# Tuning a minibinder against an integrase family protein

An arginine sits on a loop of our target, an integrase family protein, offering a binder both a charged tip to pair with and a long stem to lean on. In the starting design, a helical minibinder of 93 residues, a tyrosine meets it.

Target sequence: MNRKKSQKKLFFSKTLEFLEHYLPDQVLKSRNTVETYRDALTVFRRYVTDIRHLSIRSFGFEDCTHDFLLSYIEFLKQSGNAETTCNNRLAAIRAYLWYAADSDISLQTVALTASRVPFLKVPKLTREVISEEALKALLTAPPHTKIGQRDQLILILLYDSAIRVSELLSLDVSSVNLNAEIPYLRIYGKGDKERIVAITEKTVRHLKNYLNLYHPTIIPDLPLIYTMIKGRKDRMSVGNVERIIKKYASQIRSQYPDFPEHCYPHMLRRTRATNLYQDGTELELVSRILGHSSTETTRIYAVPSIEMMRKAMETGSLSTDEKPLWPDDEEEMARICGLR

Starting binder: GRKQRRLLEKLSEMIDFTREERRKSKDPEEREDLREAEEALEEYYEIIEVNGGVSEEDFKKLLLYLVLNMMDIEAGDEGMRYLFELQAIYKED

Structure prediction before any mutation:
Amino acid sequence: MNRKKSQKKLFFSKTLEFLEHYLPDQVLKSRNTVETYRDALTVFRRYVTDIRHLSIRSFGFEDCTHDFLLSYIEFLKQSGNAETTCNNRLAAIRAYLWYAADSDISLQTVALTASRVPFLKVPKLTREVISEEALKALLTAPPHTKIGQRDQLILILLYDSAIRVSELLSLDVSSVNLNAEIPYLRIYGKGDKERIVAITEKTVRHLKNYLNLYHPTIIPDLPLIYTMIKGRKDRMSVGNVERIIKKYASQIRSQYPDFPEHCYPHMLRRTRATNLYQDGTELELVSRILGHSSTETTRIYAVPSIEMMRKAMETGSLSTDEKPLWPDDEEEMARICGLR
Amino acid sequence: GRKQRRLLEKLSEMIDFTREERRKSKDPEEREDLREAEEALEEYYEIIEVNGGVSEEDFKKLLLYLVLNMMDIEAGDEGMRYLFELQAIYKED
């Protein structure tokens, strides 16, 4: 029917050539870069079919209007994507449209229209979060020696418990409560305010190993973390911990180009807090874990919330979503177009 | 819209709060934390004004940054109250 009156130029008709030939062979993009473009166009295809309920068979270049792209960007924002991700998704569509317009002058208006959809302003706020892979590398960098096991515990406690370095260094042996139903640390923060922070099963194992090595005779008032100075067990300084972190960060930095040039103890705390909040822990509980005790926070998260803390402090992986294994007509058309 | 205007109004109140608390503070660390909080609030004010909003991912980054910078200041309780009010406005709709 539509083909008899005017032939609609389908938006996805050139995506296979763009991804399989143009980008790798003519522009010489790496395989990883080509896959980034494939991912971006796949997300747009899924928006067209799954959100806007349109068909690859009928979605033309002329349907990719200014307002359609604004709605797509709004969808990406509402789906929780960062502004940079939204911009990268738009940029991929622009690149594809200019490619299509190079071989078909009738498409230049569509490409120009897409180029006028504004990019989102990107926040400059760069509170660095150490990537999961770099964090694992950092936490496992200390060697399996007595000193290395102390250093590892320091890193694990700073991260897992999200406590301040000064709080860590003020812990006594009696601050560690491994035999409670839910293991925890007792922490005294600013203003002599006490808080309890639940600790994960992994952290409990590291604490037990550390205690066996560094506190074979339990003396409750001794500093948990110490160095030997003139034959006595003295609390470590903040400077000591900073040097420990710097040492292990320098050992892994070359493998993780985005790893911070200077890694400070507060970055472990910031990384943990960020992961807790992004994993769904309510901000009020996160602030309580971090050591803020206001009337509001205390009223909401009093002592009976240690089970909530335990759940929050666990680094659980999300269950895998069930994926459709069966192609339907739209998904088969997506694969024919070089998309998923 | 109404939500955007309410966010901008609350951010403006928080900027005024951080400026006043910084002016009153004699603690160099508190003053620096408040300066950083003010800069972040001003940046996000502009972003919300220009973009018409901010992603949930980046809004969460702001909230957490403000917690880390304001929880230990003298008026930390009031700072956190502003923060939770800002969060409540964002979660509307």

Each round mutates the current lead, the best design so far, and is compared with it. All structures are computer models, and the binding effects estimated from them have not been tested in the lab.

Round 1. Problem: What does D72Y+D77V do to the starting design? Solution: It ranks lower. The binder's D72, in a loop, forms a salt bridge with target R164, while its D77 grazes target H292, S293 and S294. The variant cannot be placed reliably, so blaming the lost negative charges is only an inference.

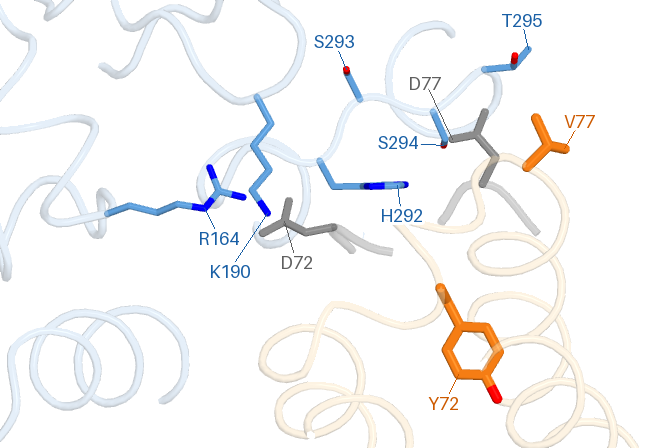
D72Y+D77V is overlaid on the earlier pose near target R164, K190 and H292, with old side chains gray, new ones orange and target residues blue. Only one of the repeated predictions is pictured each time, with dashes for its possible hydrogen bonds; the text goes by what most predictions agree on, which may be fewer bonds.

Round 2. Problem: How does Y65E, in helix 3, fare? Solution: The ranking is about the same, and the starting design stays. The tyrosine rests against target L125 and R127, hydrogen-bonding to the latter. Glutamate still touches R127 and forms a salt bridge with target R270, perhaps an even trade.

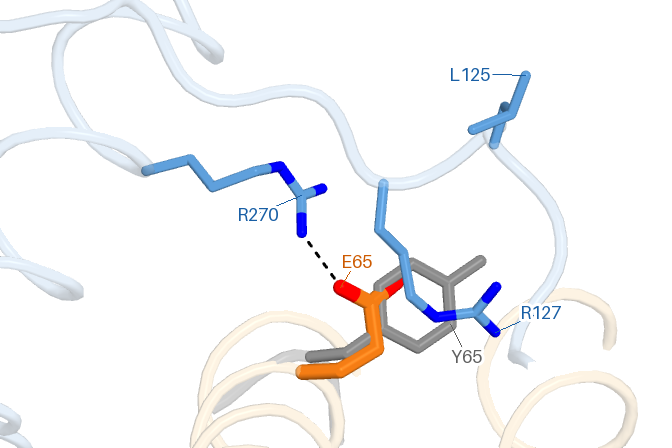
Y65E is shown with target L125, R127 and R270.

Round 3. Problem: What happens with E46F, in helix 2? Solution: It ranks far higher and becomes the current lead. The glutamate's salt bridge to target K121 gives way to a ring nestled against target T36, Y37, N88 and A91. The binder shifts, pairing its D33 with target R127 and shedding some helix 3 contacts. Burying a nonpolar ring on this new patch plausibly outweighs those losses.

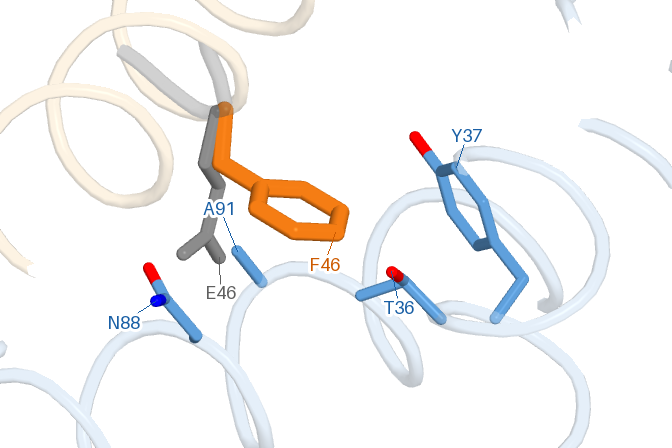
E46F is shown with target T36, Y37, N88 and A91, the old binder overlaid on the new pose.

Round 4. Problem: Where does D33N+D77Y land? Solution: It is predicted to bind worse. In helix 2, asparagine loses the salt bridge to target R127. In helix 4, tyrosine lies against target S293 and S294, giving up the aspartate's bridge to target K193 and hydrogen bonds to H292 and S293. Either lost charge could be responsible.

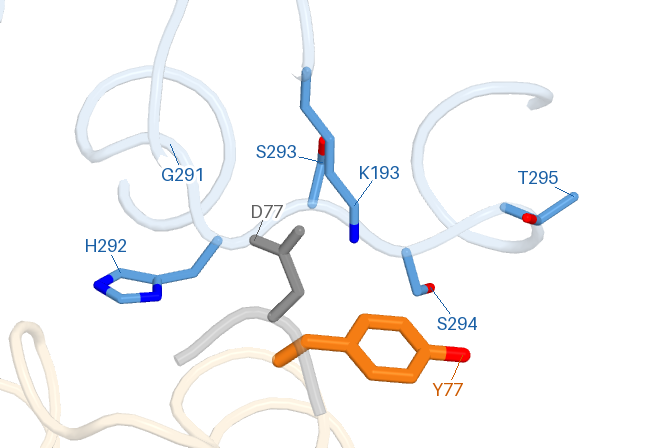
D77Y appears beside target K193, H292, S293 and S294.

Round 5. Problem: What comes of reversing a helix 4 charge with K91E? Solution: The predicted effect is neutral. Lysine only brushes target E282, and glutamate finds no lasting partner, suggesting a peripheral position.

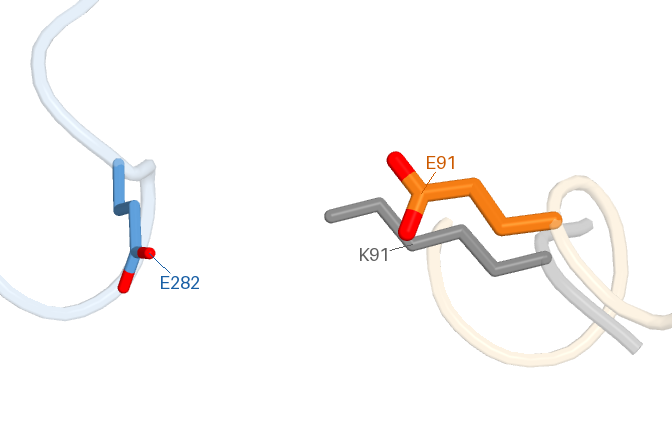
K91E is drawn with target E282.

Round 6. Problem: How does Y65F+N69Q compare? Solution: The predicted effect is negative. Phenylalanine preserves the tyrosine's packing along target L125, T126 and R127, but the longer glutamine loses the asparagine's hydrogen bond to R127. That bond is a likely cause, though neither mutation is tested alone.

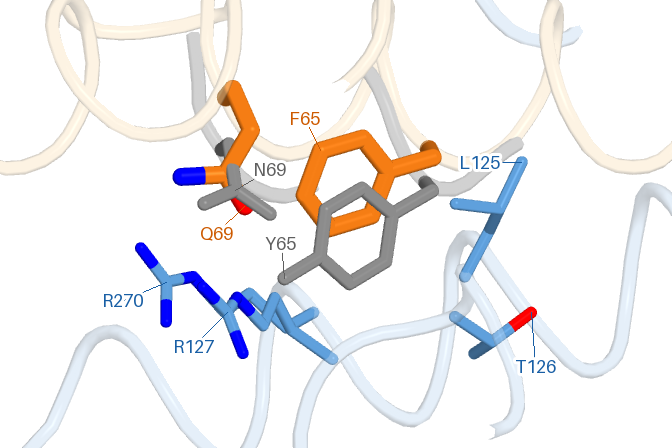
Y65F+N69Q is shown with target L125, T126, R127 and R270.

Round 7. Problem: What does R81K do in helix 4? Solution: It ranks about level with the current lead. Both long, positive side chains lie against target E296, which apparently accepts either.

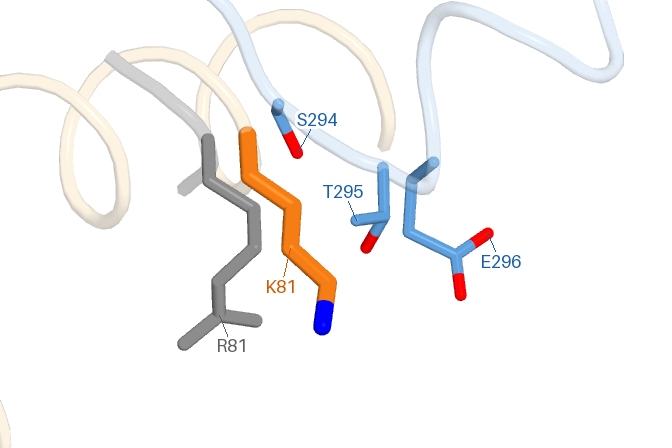
R81K appears near target S294, T295 and E296.

Round 8. Problem: How does K60I, in helix 3, turn out? Solution: The ranking hardly moves, so the current lead still carries only E46F. Lysine skims target Y277, whereas isoleucine settles against both Y277 and Q278. However, the binder shifts and its D33 and E36 lose their salt bridges to target R127, possibly cancelling the gain.

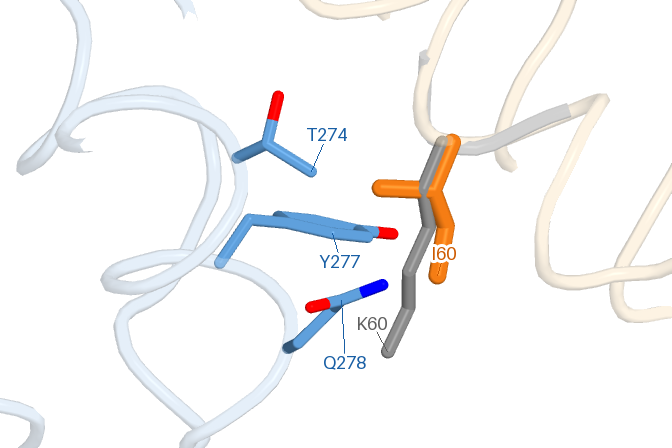
K60I is shown with target T274, Y277 and Q278, the old binder overlaid on the new pose.

Round 9. Problem: What follows from F46R+D77P? Solution: The pair ranks lower. Arginine makes no stable contact, abandoning the ring's patch around target Y37 and A91. Proline lacks the aspartate's charge and loses its bonds to target K193, H292 and S293. Both losses may contribute.

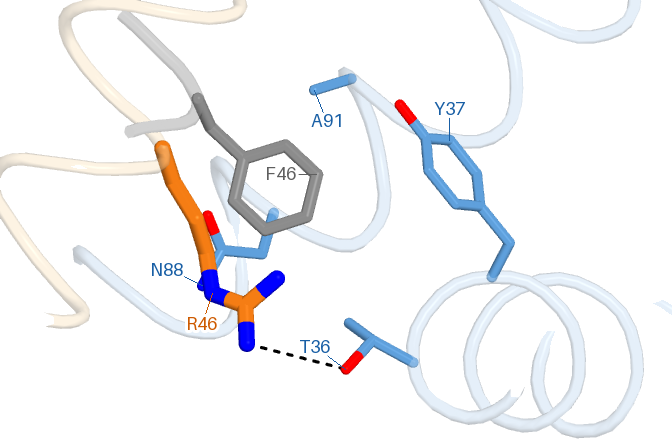
F46R is drawn with target T36, Y37, N88 and A91.

Round 10. Problem: Where does E36M+L64F land? Solution: It is predicted to bind better, and both mutations join E46F in the current lead. Methionine replaces a salt bridge to target R127 with packing against it. In helix 3, phenylalanine keeps the leucine's contacts with target T274 and Y277 and reaches A273 instead of Q278. Nearby, binder L63 regains target L283. The broader ring may suit this helical surface, but the credit cannot be divided between the mutations.

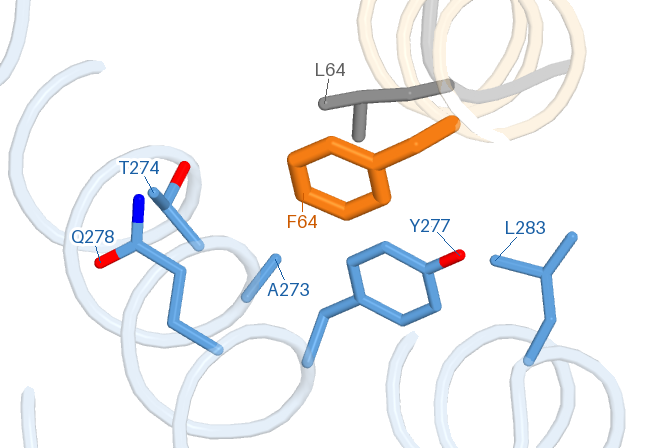
L64F appears with target A273, T274, Y277, Q278 and L283.

Round 11. Problem: What happens with Y65I+F84L? Solution: It ranks far lower. Isoleucine keeps target L125 and T126 but loses R127, while leucine, in helix 4, keeps target L283 and E284 but loses S287. Each smaller side chain seems to cover less than the ring it replaces.

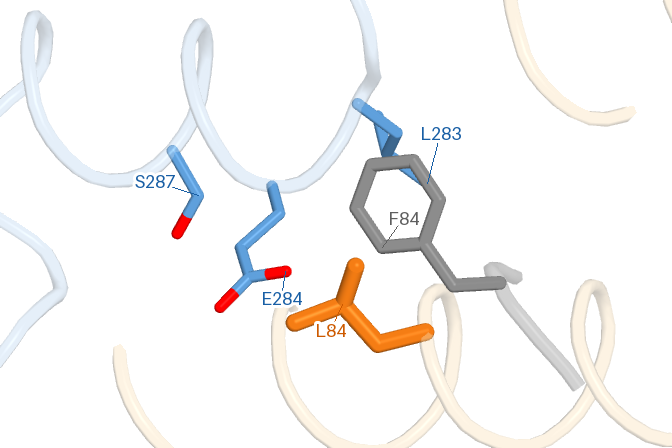
F84L, one mutation of the pair, is shown with target L283, E284 and S287.

Round 12. Problem: What does F84L do alone? Solution: The predicted effect is strongly negative. Leucine again touches target L283 and E284 without reaching S287. This mutation suffices for a large drop, suggesting that the site needs the ring's size and shape as well as its greasiness. The cost of Y65I remains unknown.

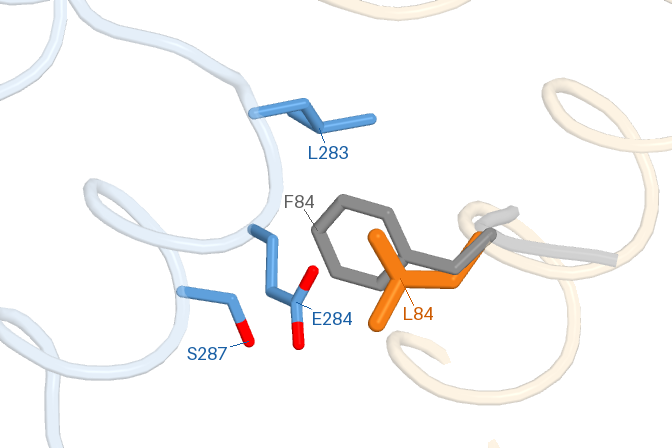
F84L is drawn with target L283, E284 and S287.

Round 13. Problem: How does S12K+N69H fare? Solution: It is predicted to bind far worse. The binder's S12, in helix 1, hydrogen-bonds to target S30 and T33, and its N69 to target R127. Neither replacement holds a contact, so these spots probably favor short polar groups, although their separate contributions are unresolved.

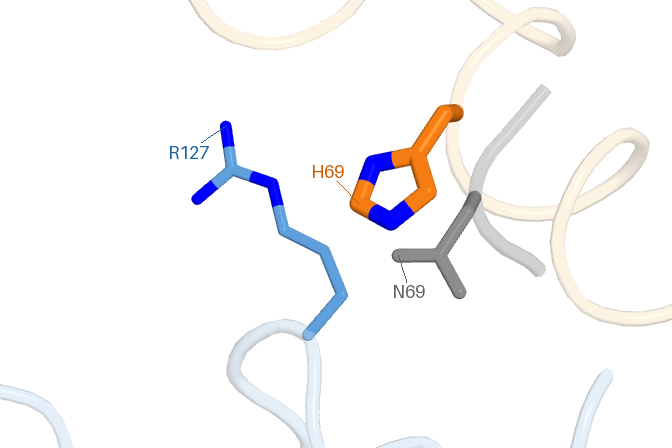
N69H appears beside target R127.

Round 14. Problem: What comes of E43S+F46V, both in helix 2? Solution: The ranking is essentially unchanged, and the current lead stays. Serine trades the glutamate's contacts with target T84 and V122 for P123. The binder's F46 by now lies against target N87, A91 and F119, and valine retains only F119. The contacts do not explain why this costs so little.

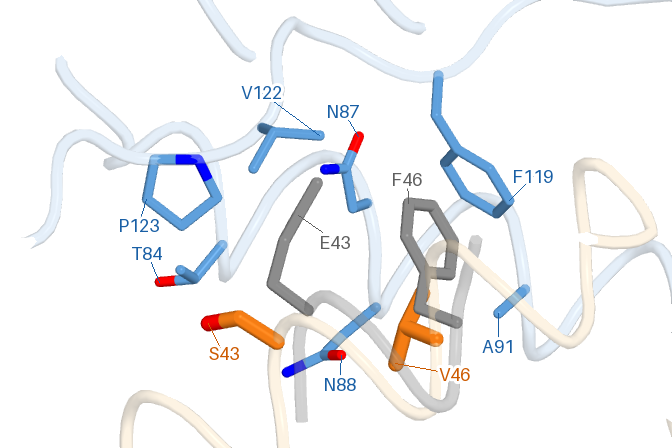
E43S+F46V is shown with target T84, N87, A91, F119, V122 and P123.

Round 15. Problem: How does L11I, in helix 1, compare? Solution: Predicted binding is about the same. Neither side chain engages the target consistently, which fits a conservative swap away from the interface.

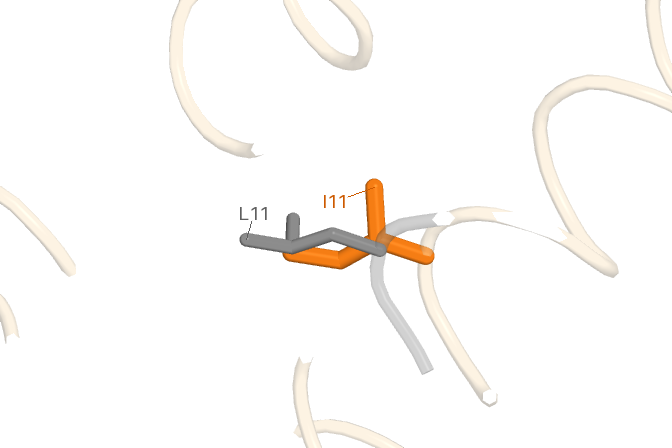
L11I is shown with no target residue close enough to draw.

Round 16. Problem: What does E39R+E43F do in helix 2? Solution: This variant ranks far lower. Arginine gives up the glutamate's hydrogen bond to target T84, instead touching target P123 and L125 and bonding to the K124 backbone. Phenylalanine keeps target T84 and exchanges V122 for L125, M333 and I336. Elsewhere, binder M71 loses its backbone hydrogen bond to target R269. The new contacts apparently fail to repay those they displace.

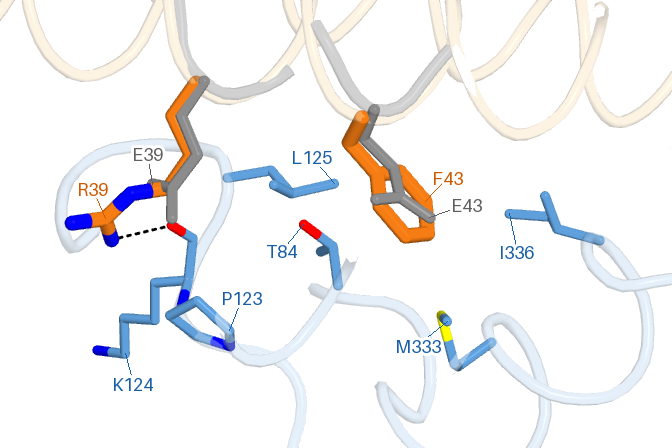
E39R+E43F is shown with target T84, P123, K124, L125, M333 and I336, the old binder overlaid on the new pose.

The best design overall comes from round 10. It carries E36M+E46F+L64F and ranks far higher than the start, with a confidently predicted interface.

Final binder: GRKQRRLLEKLSEMIDFTREERRKSKDPEEREDLRMAEEALEEYYFIIEVNGGVSEEDFKKLLFYLVLNMMDIEAGDEGMRYLFELQAIYKED

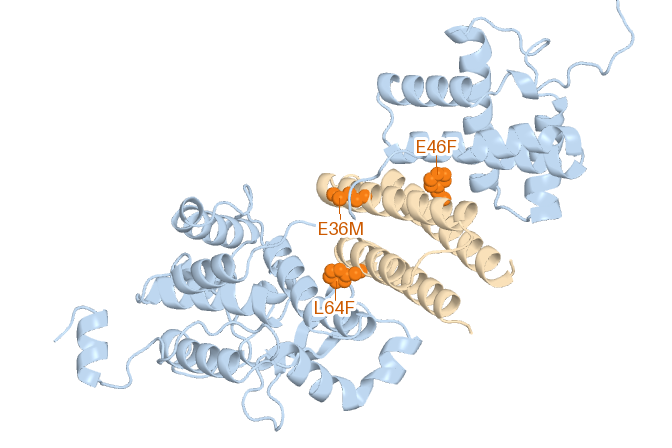
The final complex shows the target in pale blue, the binder in pale orange and the mutated side chains as orange spheres.

What does this target want from a binder? The predictions favor nonpolar anchors at separate patches. The clearest are phenylalanine at binder position 84, against target L283, E284 and S287, and a hydrophobic residue at binder position 46, near target A91 and F119. Phenylalanine gives a large predicted gain there, though valine is tolerated alongside E43S. The binder's M36 and F64 are favored as a pair.

Around these anchors, the predictions favor acidic binder residues facing the target's positive charges: D33 opposite R127, D72 opposite R164 and R269, and D77 opposite K193. They also favor the binder's compact hydrogen bonders, S12 and N69, although the evidence for all these polar positions comes from paired mutations. The changes to avoid, by the same predictions, are shrinking F84 to leucine, stripping those aspartates, enlarging the short polar residues, and combining arginine at 39 with phenylalanine at 43.